# Antibody replacements at the surface of a MerR-type domain

The antibody Fv followed here covers a largely helical surface of an HTH merR-type domain-containing protein from Alloprevotella, where charged, polar and hydrophobic side chains lie close together. All structures and outcomes are computed, and none has been measured experimentally.

Target sequence: MPDNTGKDLKMFYSISEVAEMFDVQPTLLRYWEKHFPQIAPKRLNRNVRQYTQDEINKIRVVYNLVKVRGLKLDAAAKLIKKNRGGEEKKTEVVTLLQDIREELLTIKDKLNQL

Starting Fv: VH: QVQLQESGPGLVKPSETLSLTCTVSGGSMSDLVFTWIRQPPGKGLEWIGYINDDGSDEYNPSLKSRVTISVDTSKSQFSLKLSSVTAADTAVYYCATQSYIGGLLLSGADVWGHGTTVTVSS VL: DIQMTQSPSSVSASVGDRVTITCRASQGVSSYLAWYQQKPGKAPKLLIYAASSLQSGVPSRFSGSGSGTDFTLTISSLQPEDFATYYCQQIKYDSWTFGQGTKVEIK

Structure prediction before any mutation:
Amino acid sequence: MPDNTGKDLKMFYSISEVAEMFDVQPTLLRYWEKHFPQIAPKRLNRNVRQYTQDEINKIRVVYNLVKVRGLKLDAAAKLIKKNRGGEEKKTEVVTLLQDIREELLTIKDKLNQL
Amino acid sequence: QVQLQESGPGLVKPSETLSLTCTVSGGSMSDLVFTWIRQPPGKGLEWIGYINDDGSDEYNPSLKSRVTISVDTSKSQFSLKLSSVTAADTAVYYCATQSYIGGLLLSGADVWGHGTTVTVSS
Amino acid sequence: DIQMTQSPSSVSASVGDRVTITCRASQGVSSYLAWYQQKPGKAPKLLIYAASSLQSGVPSRFSGSGSGTDFTLTISSLQPEDFATYYCQQIKYDSWTFGQGTKVEIK
């Protein structure tokens, strides 16, 4: 209960909780499992998925490639395969920073138009 | 683009099971969500449920205890079963599909069948 | 379950009029909102998806706006073929609820 962070971390998240984190539909997460086999949450039964933080991090990579950057599914899958392993975490950070940079440039452009 | 056609009996007796089939032609069944919608006479559209191509399904809570949607990709079909029907289940029944666009589910139902009228009468 | 409420229930208008239909969700649906047109005896037709994106083949006089809970369908200059009933639908959550419909009639 008390620890150095003072925060509670869940061991498992439901599909609805994960969908809300990314502002996507639950059925989209099921569809991504078909196309990105590295996303493999445990099943309590046929229809109940449990997501660990590791699964959520894999979904975040897909989310950034597909929804934020607009890559087609095949291109995103190839890119993830190319960067498998230790490079996957480095690629996630670089991709996230690039996405943040683009969002900041968009905000700057909107402010300059005022 | 796929094309959809509903089929099934137009008359069903109360307490029996309504069973409809939607035949998919002119394209792949991959990357689609398969949906059933109904419309009672003179009333609005009511969503019944959907099924993904992997078999994951969801239903309107008001119908959930009585409804099953199934998909058979080998026959290019998906189906609706609604048990224990009453006169309130009289409606035009539509099948529809929704497409994934760019790996995202942003579209609404972009392809519809022509609709089939089902009457529940003694 | 998410309630979708359309206003008005009906509108009487003339060719050339600007028509505005609203749709309100009982909770936020982001931009996961579609608009449909339905003529008597026909299946509905998708007009707008993702709140504001025009479906292929739909005339540019149709436009959608809004996000979250409040959405608007606008017909900028009503044409004779636009007299129909219009429905909104949310697809954010697994229960894909329709609004009750708005009928656009000849004045």
């Amino acid at each position: 209960m008390p620890d150095n962070t003072g925060k509670d971390l869940k061991m498992f998240y439901s599909i609805s909780e994960v969908a809300e984190m990314f502002d996507v539909q639950p059925t989209l997460l099921r569809y991504w499992e078909k196309h990105f086999p590295q996303i493999a949450p445990k099943r309590l039964n046929r229809n109940v998925r449990q997501y660990t933080q590791d699964e959520i991090n894999k979904i975040r990579v897909v989310y950034n490639l597909v929804k934020v950057r607009g890559l087609k599914l095949d291109a995103a899958a190839k890119l993830i395969k190319k960067n498998r392993g230790g490079e996957e975490k480095k690629t996630e950070v670089v991709t996230l920073l690039q996405d943040i940079r683009e969002e900041l440039l968009t905000i700057k452009d909107k402010l300059n138009q005022l | 683009q796929v094309q959809l056609q509903e089929s099934g009996p137009g008359l069903v007796k109360p307490s029996e099971t309504l069973s409809l089939t939607c035949t998919v032609s002119g394209g792949s069944m991959s990357d689609l969500v398969f949906t059933w919608i109904r419309q009672p006479p003179g009333k609005g559209l009511e969503w019944i449920g959907y099924i993904n191509d992997d078999g994951s399904d969801e239903y309107n809570p008001s119908l959930k205890s009585r409804v099953t949607i199934s998909v058979d990709t080998s026959k290019s079909q998906f189906s609706l079963k609604l048990s224990s029907v009453t006169a309130a289940d009289t409606a035009v029944y539509y099948c529809a599909t929704q497409s994934y666009i760019g790996g995202l589910l942003l579209s609404g139902a972009d392809v519809w069948g022509h609709g089939t009228t089902v009457t529940v009468s003694s | 379950d998410i309630q979708m409420t359309q206003s008005p229930s009906s509108v009487s208008a003339s060719v050339g009029d600007r028509v505005t239909i609203t749709c309100r969700a009982s909770q936020g649906v982001s931009s996961y909102l579609a608009w449909y047109q339905q003529k008597p005896g026909k299946a509905p037709k998708l007009l707008i998806y993702a709140a504001s994106s025009l479906q292929s083949g739909v005339p540019s006089r149709f436009s959608g706006s809004g996000s979250g809970t409040d959405f608007t369908l606008t017909i900028s200059s009503l044409q004779p073929e636009d007299f129909a009933t219009y429905y909104c639908q949310q697809i954010k959550y697994d229960s894909w609820t329709f609004g009750q419909g708005t009928k656009v009639e000849i004045k």

Binder residues are marked HC (heavy chain) or LC (light chain), and unmarked residues belong to the target. Numbering is sequential along each chain. The starting Fv is the first running best.

## HC L105N + LC Y32D

In CDR-H3, the HC L105 backbone hydrogen-bonds to Q25. In CDR-L1, LC Y32 lies against D23 and Q25, bonding to the D23 backbone and K67. What do asparagine and aspartate do here?

Prediction: Computed binding is essentially unchanged, and the running best stays. LC D32 hydrogen-bonds to Q25, while HC N105 finds no steady partner. Gains and losses may cancel.

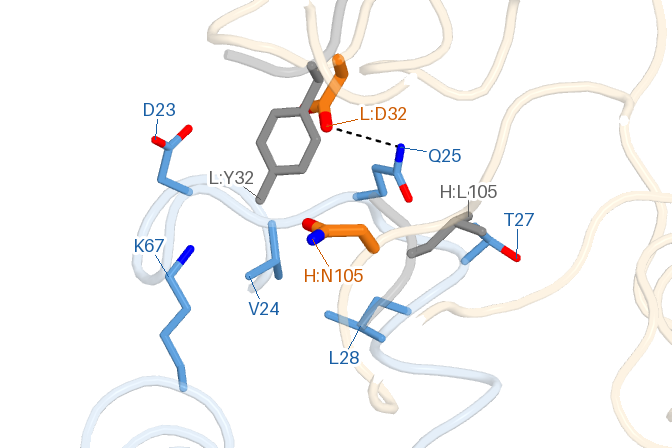
LC Y32D + HC L105N near D23, Q25 and K67, with old side chains gray, new ones orange and target residues blue. Here and below, any dashes link polar atoms that lie close in one sampled model; the text counts only contacts that most of the models share.

## HC L105S

What if HC L105, with its backbone bond to Q25, instead becomes serine?

Prediction: Predicted binding is improved, and this candidate becomes the running best. Serine only grazes Q25 and L28, but salt bridges form from HC D31 to K34 and HC D57 to R46. The benefit may be indirect, with a smaller side chain letting the loops settle differently.

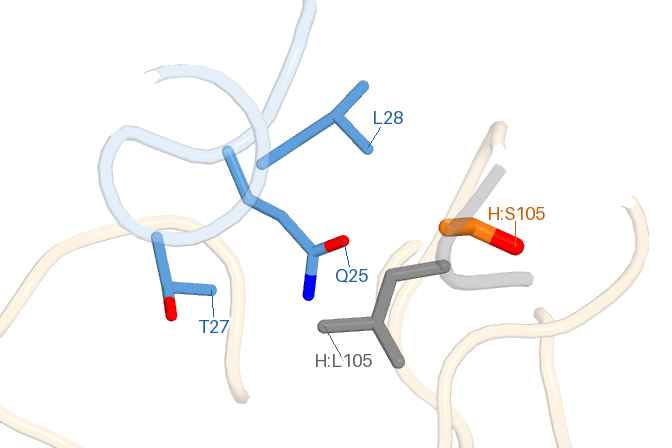
HC L105S beside Q25, T27 and L28.

## HC Y100F + HC L104G + LC Y32H

In CDR-H3, HC Y100 covers T27, L28 and Y31 and hydrogen-bonds to T27, while HC L104 rests on V66 and K67. LC Y32 contacts V24, Q25 and the D23 backbone. How does replacing all three fare?

Prediction: The candidate ranks better and is carried forward. HC F100 keeps the aromatic packing, the HC G104 backbone bonds to K67, and LC H32 adds hydrogen bonds to D23 and Q25. Histidine, both donor and acceptor, plausibly suits that polar loop, though no single replacement can be credited.

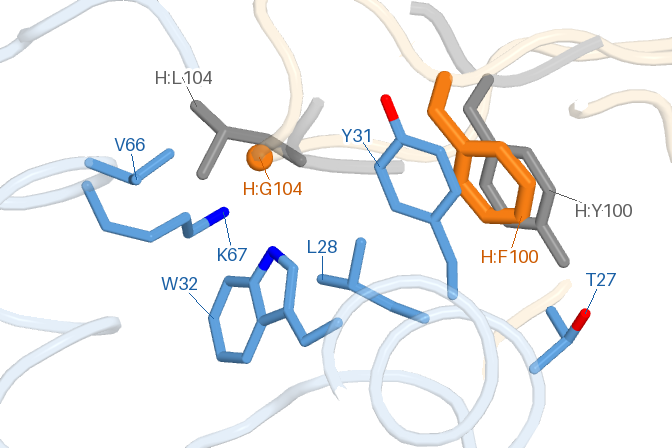
HC Y100F + HC L104G with T27, L28, Y31, V66 and K67.

## HC L32Y + HC G104L + LC I91V

HC L32 in CDR-H1 has no steady contact. HC G104 bonds through its backbone to K67, as LC I91 in CDR-L3 does to Q25. What follows from tyrosine, leucine and valine?

Prediction: Predicted binding is weaker, so the set is dropped. HC L104 meets W32, V66 and K67, LC V91 scarcely reaches Q25, and HC Y32 stays unengaged. Lost hydrogen bonds, including one from HC S105 to K67, may outweigh the added packing.

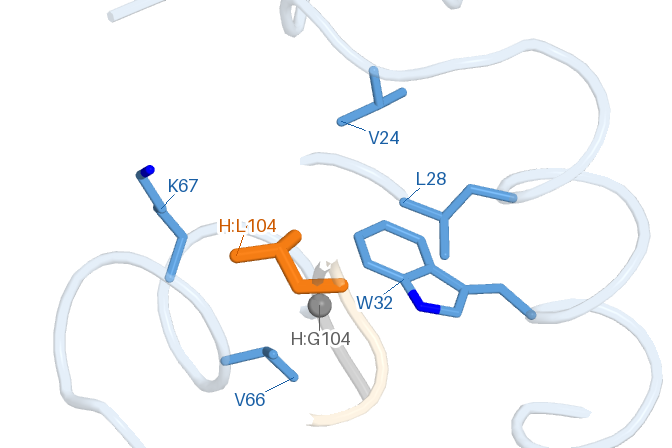
HC G104L beside W32, V66 and K67.

## LC Y93V

LC Y93 in CDR-L3 only brushes E20. Does valine make a difference?

Prediction: The candidate ranks about the same and is not kept. Valine has no lasting contact, suggesting that the ring contributes little.

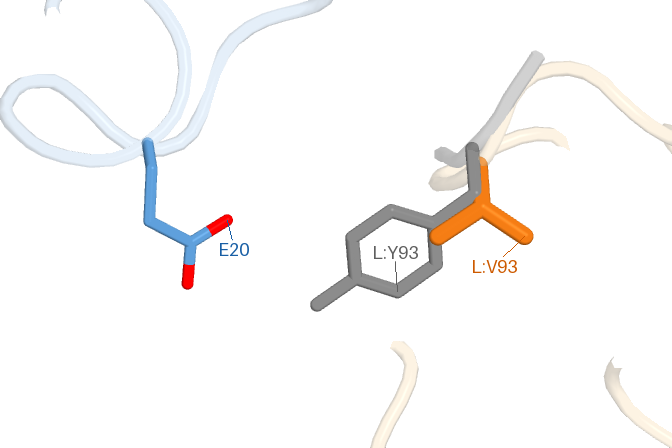
LC Y93V near E20.

## HC L106N + LC K92L

HC L106 in CDR-H3 leans on Q25 and T27, and LC K92 in CDR-L3 forms salt bridges with E20 and D23. What happens when the first turns polar and the second hydrophobic?

Prediction: The pair is computed to be unfavorable and is left behind. HC N106 hydrogen-bonds to Q25 and T27, but LC L92 merely skims Q25 and P26. Removing the positive charge beside an acidic patch is a likely cost.

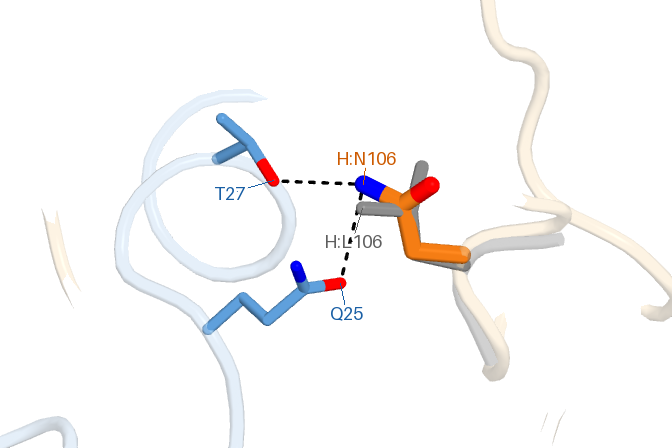
HC L106N with Q25 and T27.

## HC G103T

The backbone of HC G103 in CDR-H3 hydrogen-bonds to W32. What does adding a threonine side chain do?

Prediction: It is predicted to impair binding, and glycine stays. Threonine keeps that bond and adds packing against Y31 and L73, while HC S105 loses its bond to K67. A branched residue may strain a loop shape that glycine adopts easily.

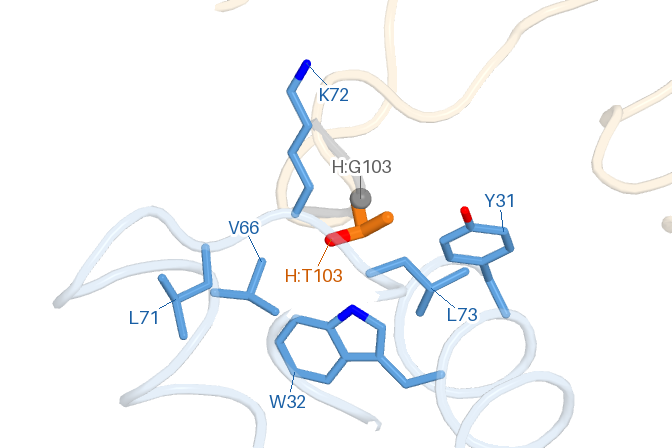
HC G103T among Y31, W32 and L73.

## LC Y93N

Would polar asparagine alter things where LC Y93 grazes E20?

Prediction: Modelled binding is about unchanged, so tyrosine remains. Asparagine finds no steady partner, and LC K92 loses its bridge to D23 without evident cost. As with valine, the position appears tolerant.

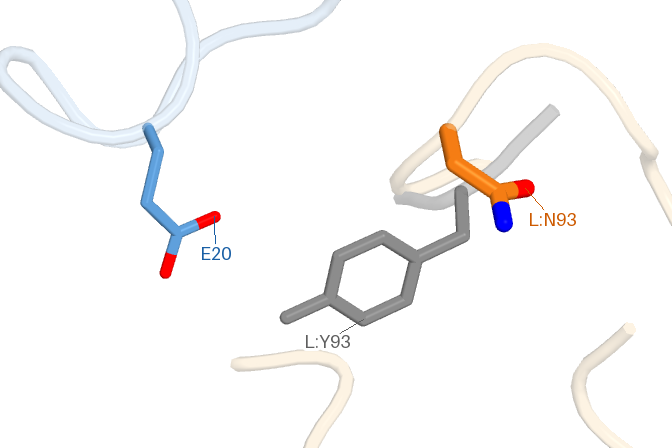
LC Y93N near E20.

## HC S30P + LC I91T + LC K92G

HC S30 in CDR-H1 just reaches K34, the LC I91 backbone bonds to Q25, and LC K92 pairs with E20 and D23. How do proline, threonine and glycine compare?

Prediction: This candidate ranks worse and is discarded. HC P30 remains marginal and LC T91 bonds to Q25, but LC G92 loses the salt bridges. The lysine again looks important, although neither candidate removes it alone.

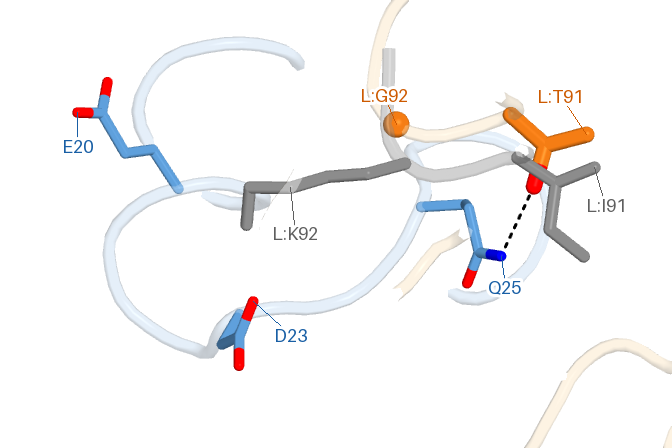
LC K92G + LC I91T with E20, D23 and Q25.

## HC N52D + HC G104A

HC N52 in CDR-H2 hydrogen-bonds to T27, and the HC G104 backbone to K67. What comes of adding a negative charge to one and a methyl group to the other?

Prediction: Predicted binding is stronger, making this the running best. Both bonds persist. HC D52 gains a salt bridge with R30 as HC E58 loses its own, and HC A104 nestles against V66 and K67. A better placed charge, compact packing or both could be responsible.

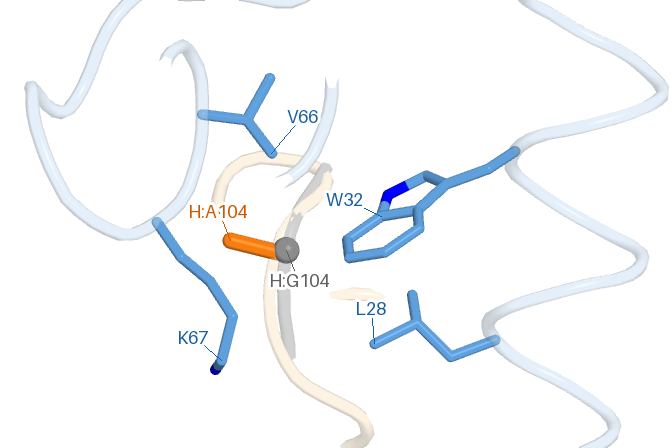
HC G104A with L28, W32, V66 and K67.

## HC D54G

HC D54 in CDR-H2 lies against R30 and forms a salt bridge with R49. What if its side chain goes?

Prediction: The ranking hardly moves, and aspartate is retained. Glycine makes no steady contact, and HC S105 loses its bond to K67, so these interactions seem individually dispensable.

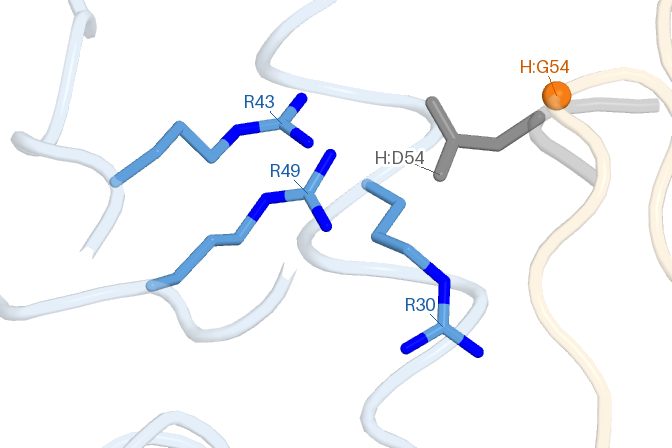
HC D54G near R30, R43 and R49.

## HC D54E + HC F100Y + LC H32Y

HC D54 contacts R30 and R49, HC F100 covers T27, L28 and Y31, and LC H32 bonds to D23 and Q25. How does a longer acid fare alongside both original tyrosines?

Prediction: Predicted binding is reduced, and the running best stands. HC E54 shifts to K34, and HC Y100 bonds to the T27 backbone while HC D52 loses its T27 bond. LC Y32 reaches K67 and keeps the D23 backbone bond, but lacks histidine's other hydrogen bonds. The tyrosines may fit this polar network less well, though the glutamate could also matter.

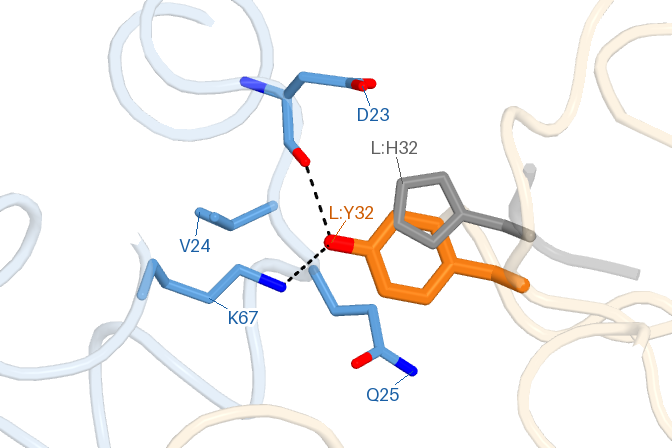
LC H32Y beside D23, V24, Q25 and K67.

## HC S56G + HC L106R

HC S56 in CDR-H2 touches and hydrogen-bonds to R30, while HC L106 rests on Q25. What do glycine and arginine bring?

Prediction: Together they rank worse and are not adopted. HC R106 stays against Q25 and bonds to T27, but HC D52 loses its T27 bond and HC G56 hardly meets R30. Thinner support for R30 or crowding near T27 may explain the result.

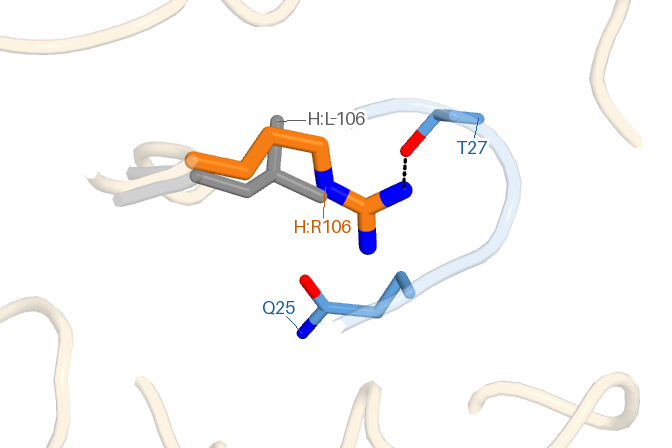
HC L106R with Q25 and T27.

## HC A104L + HC S105Q + LC Y93R

HC A104 sits against V66 and K67, both it and HC S105 bond to K67, and LC Y93 brushes E20. What is the effect of leucine, glutamine and arginine?

Prediction: Computed binding stays about level, and none is carried forward. HC L104 contacts W32, Y63 and K67, HC Q105 disengages, and LC R93 forms a salt bridge with E20. These gains may offset the lost hydrogen bonds to K67.

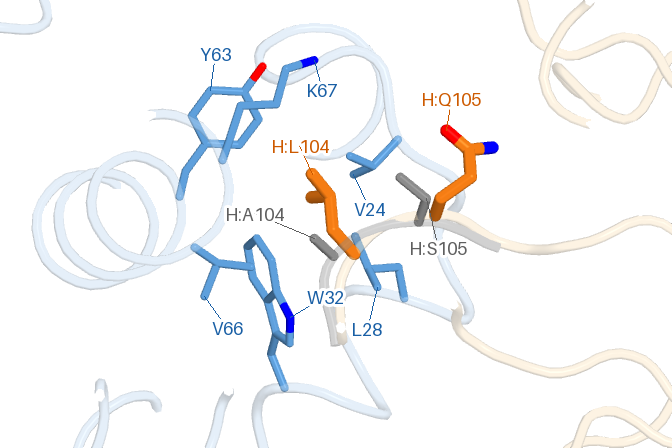
HC A104L + HC S105Q near W32, Y63, V66 and K67.

## HC Y50D + HC D53R

In CDR-H2, HC Y50 presses on T27 and hydrogen-bonds to R30, and HC D53 pairs with K34. What if the ring becomes an acid and the acid a base?

Prediction: Predicted binding is far weaker, so both are rejected. Neither new residue holds a contact. K34 gains HC D54 as a salt bridge partner but also loses HC D31. Aspartate probably cannot fill the ring's space, and K34 likely repels arginine.

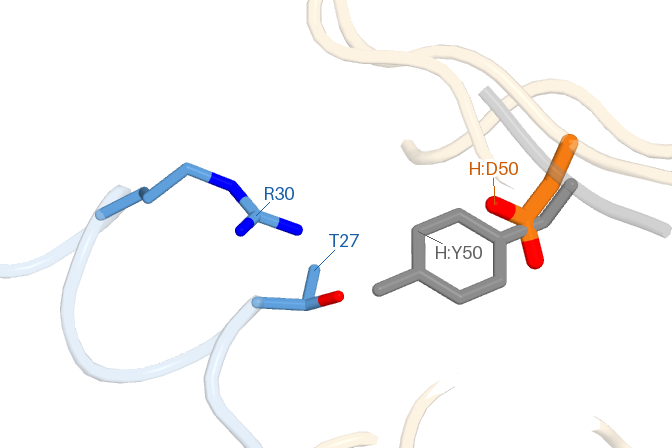
HC Y50D beside T27 and R30.

## HC F100M + HC G102L + HC G103K

Along CDR-H3, HC F100 spans T27, L28 and Y31, HC G102 skims L71, and HC G103 bonds to W32. How does the loop respond to methionine, leucine and lysine?

Prediction: The combination is computed to be highly unfavorable and is set aside. HC M100 retains only Y31, HC L102 makes glancing contacts, and HC K103 loses the W32 bond. Losing both the flat ring and glycine's backbone freedom probably spoils the fit.

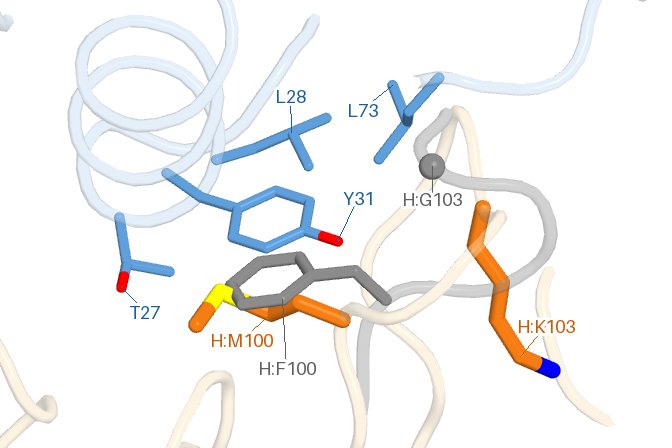
HC F100M + HC G103K with T27, L28, Y31 and L73.

## HC S30D + HC L106Y

HC S30 lies at the edge of contact with K34, and HC L106 rests on Q25. What do an acid and an aromatic ring do here?

Prediction: The candidate ranks far worse, leaving the running best in place. HC D30 still only grazes K34. HC Y106 covers Q25 and T27, while the bonds from HC D52 to T27 and HC S105 to K67 disappear. Crowding is possible, but the contacts do not explain so large a drop.

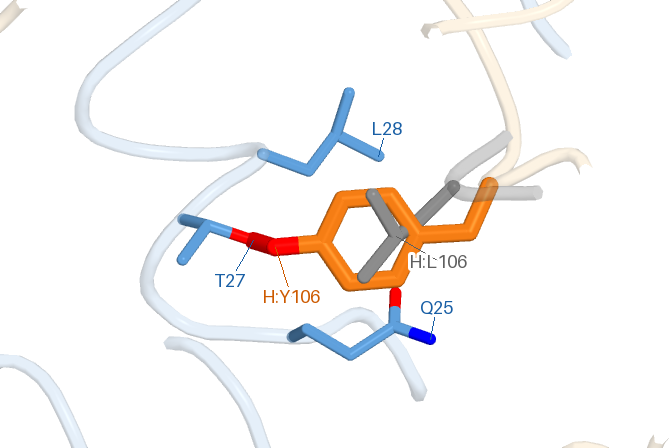
HC L106Y near Q25, T27 and L28.

## HC N52D + HC Y100F + HC L104A + HC L105S + LC Y32H

The overall best, reached with HC N52D + HC G104A, carries these five replacements. It ranks far better than the start, and its interface is predicted with confidence.

Final Fv: VH: QVQLQESGPGLVKPSETLSLTCTVSGGSMSDLVFTWIRQPPGKGLEWIGYIDDDGSDEYNPSLKSRVTISVDTSKSQFSLKLSSVTAADTAVYYCATQSFIGGASLSGADVWGHGTTVTVSS VL: DIQMTQSPSSVSASVGDRVTITCRASQGVSSHLAWYQQKPGKAPKLLIYAASSLQSGVPSRFSGSGSGTDFTLTISSLQPEDFATYYCQQIKYDSWTFGQGTKVEIK

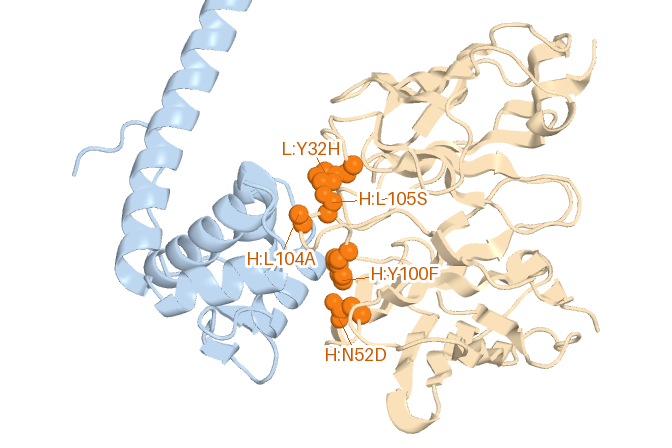
The whole final complex, with the target pale blue, the binder pale orange and side chains that differ from the start as orange spheres.

## What does this target want from a binder?

Facing R30 and K34, the predictions favor aspartates at HC 31, HC 52 and HC 53, supported by the HC Y50 ring and the small, polar HC S56. Facing E20, D23 and Q25, they favor a positive LC K92 and a hydrogen-bonding LC H32.

In CDR-H3, they favor phenylalanine at HC 100 over T27, L28 and Y31, glycine at HC 103 beside W32, and small residues at HC 104 and HC 105 near K67, although leucine at HC 104 is tolerated in one combination. Leucine remains the choice at HC 106, while LC 93 and HC 54 show room for variation.

The predictions argue against removing the LC K92 charge, putting a base at HC 53, stripping the rings from HC 50 or HC 100, and enlarging HC 103 or HC 106. Only the preferences for HC S105 and HC G103 rest on single replacements, and the others are inferred from combinations and modelled contacts.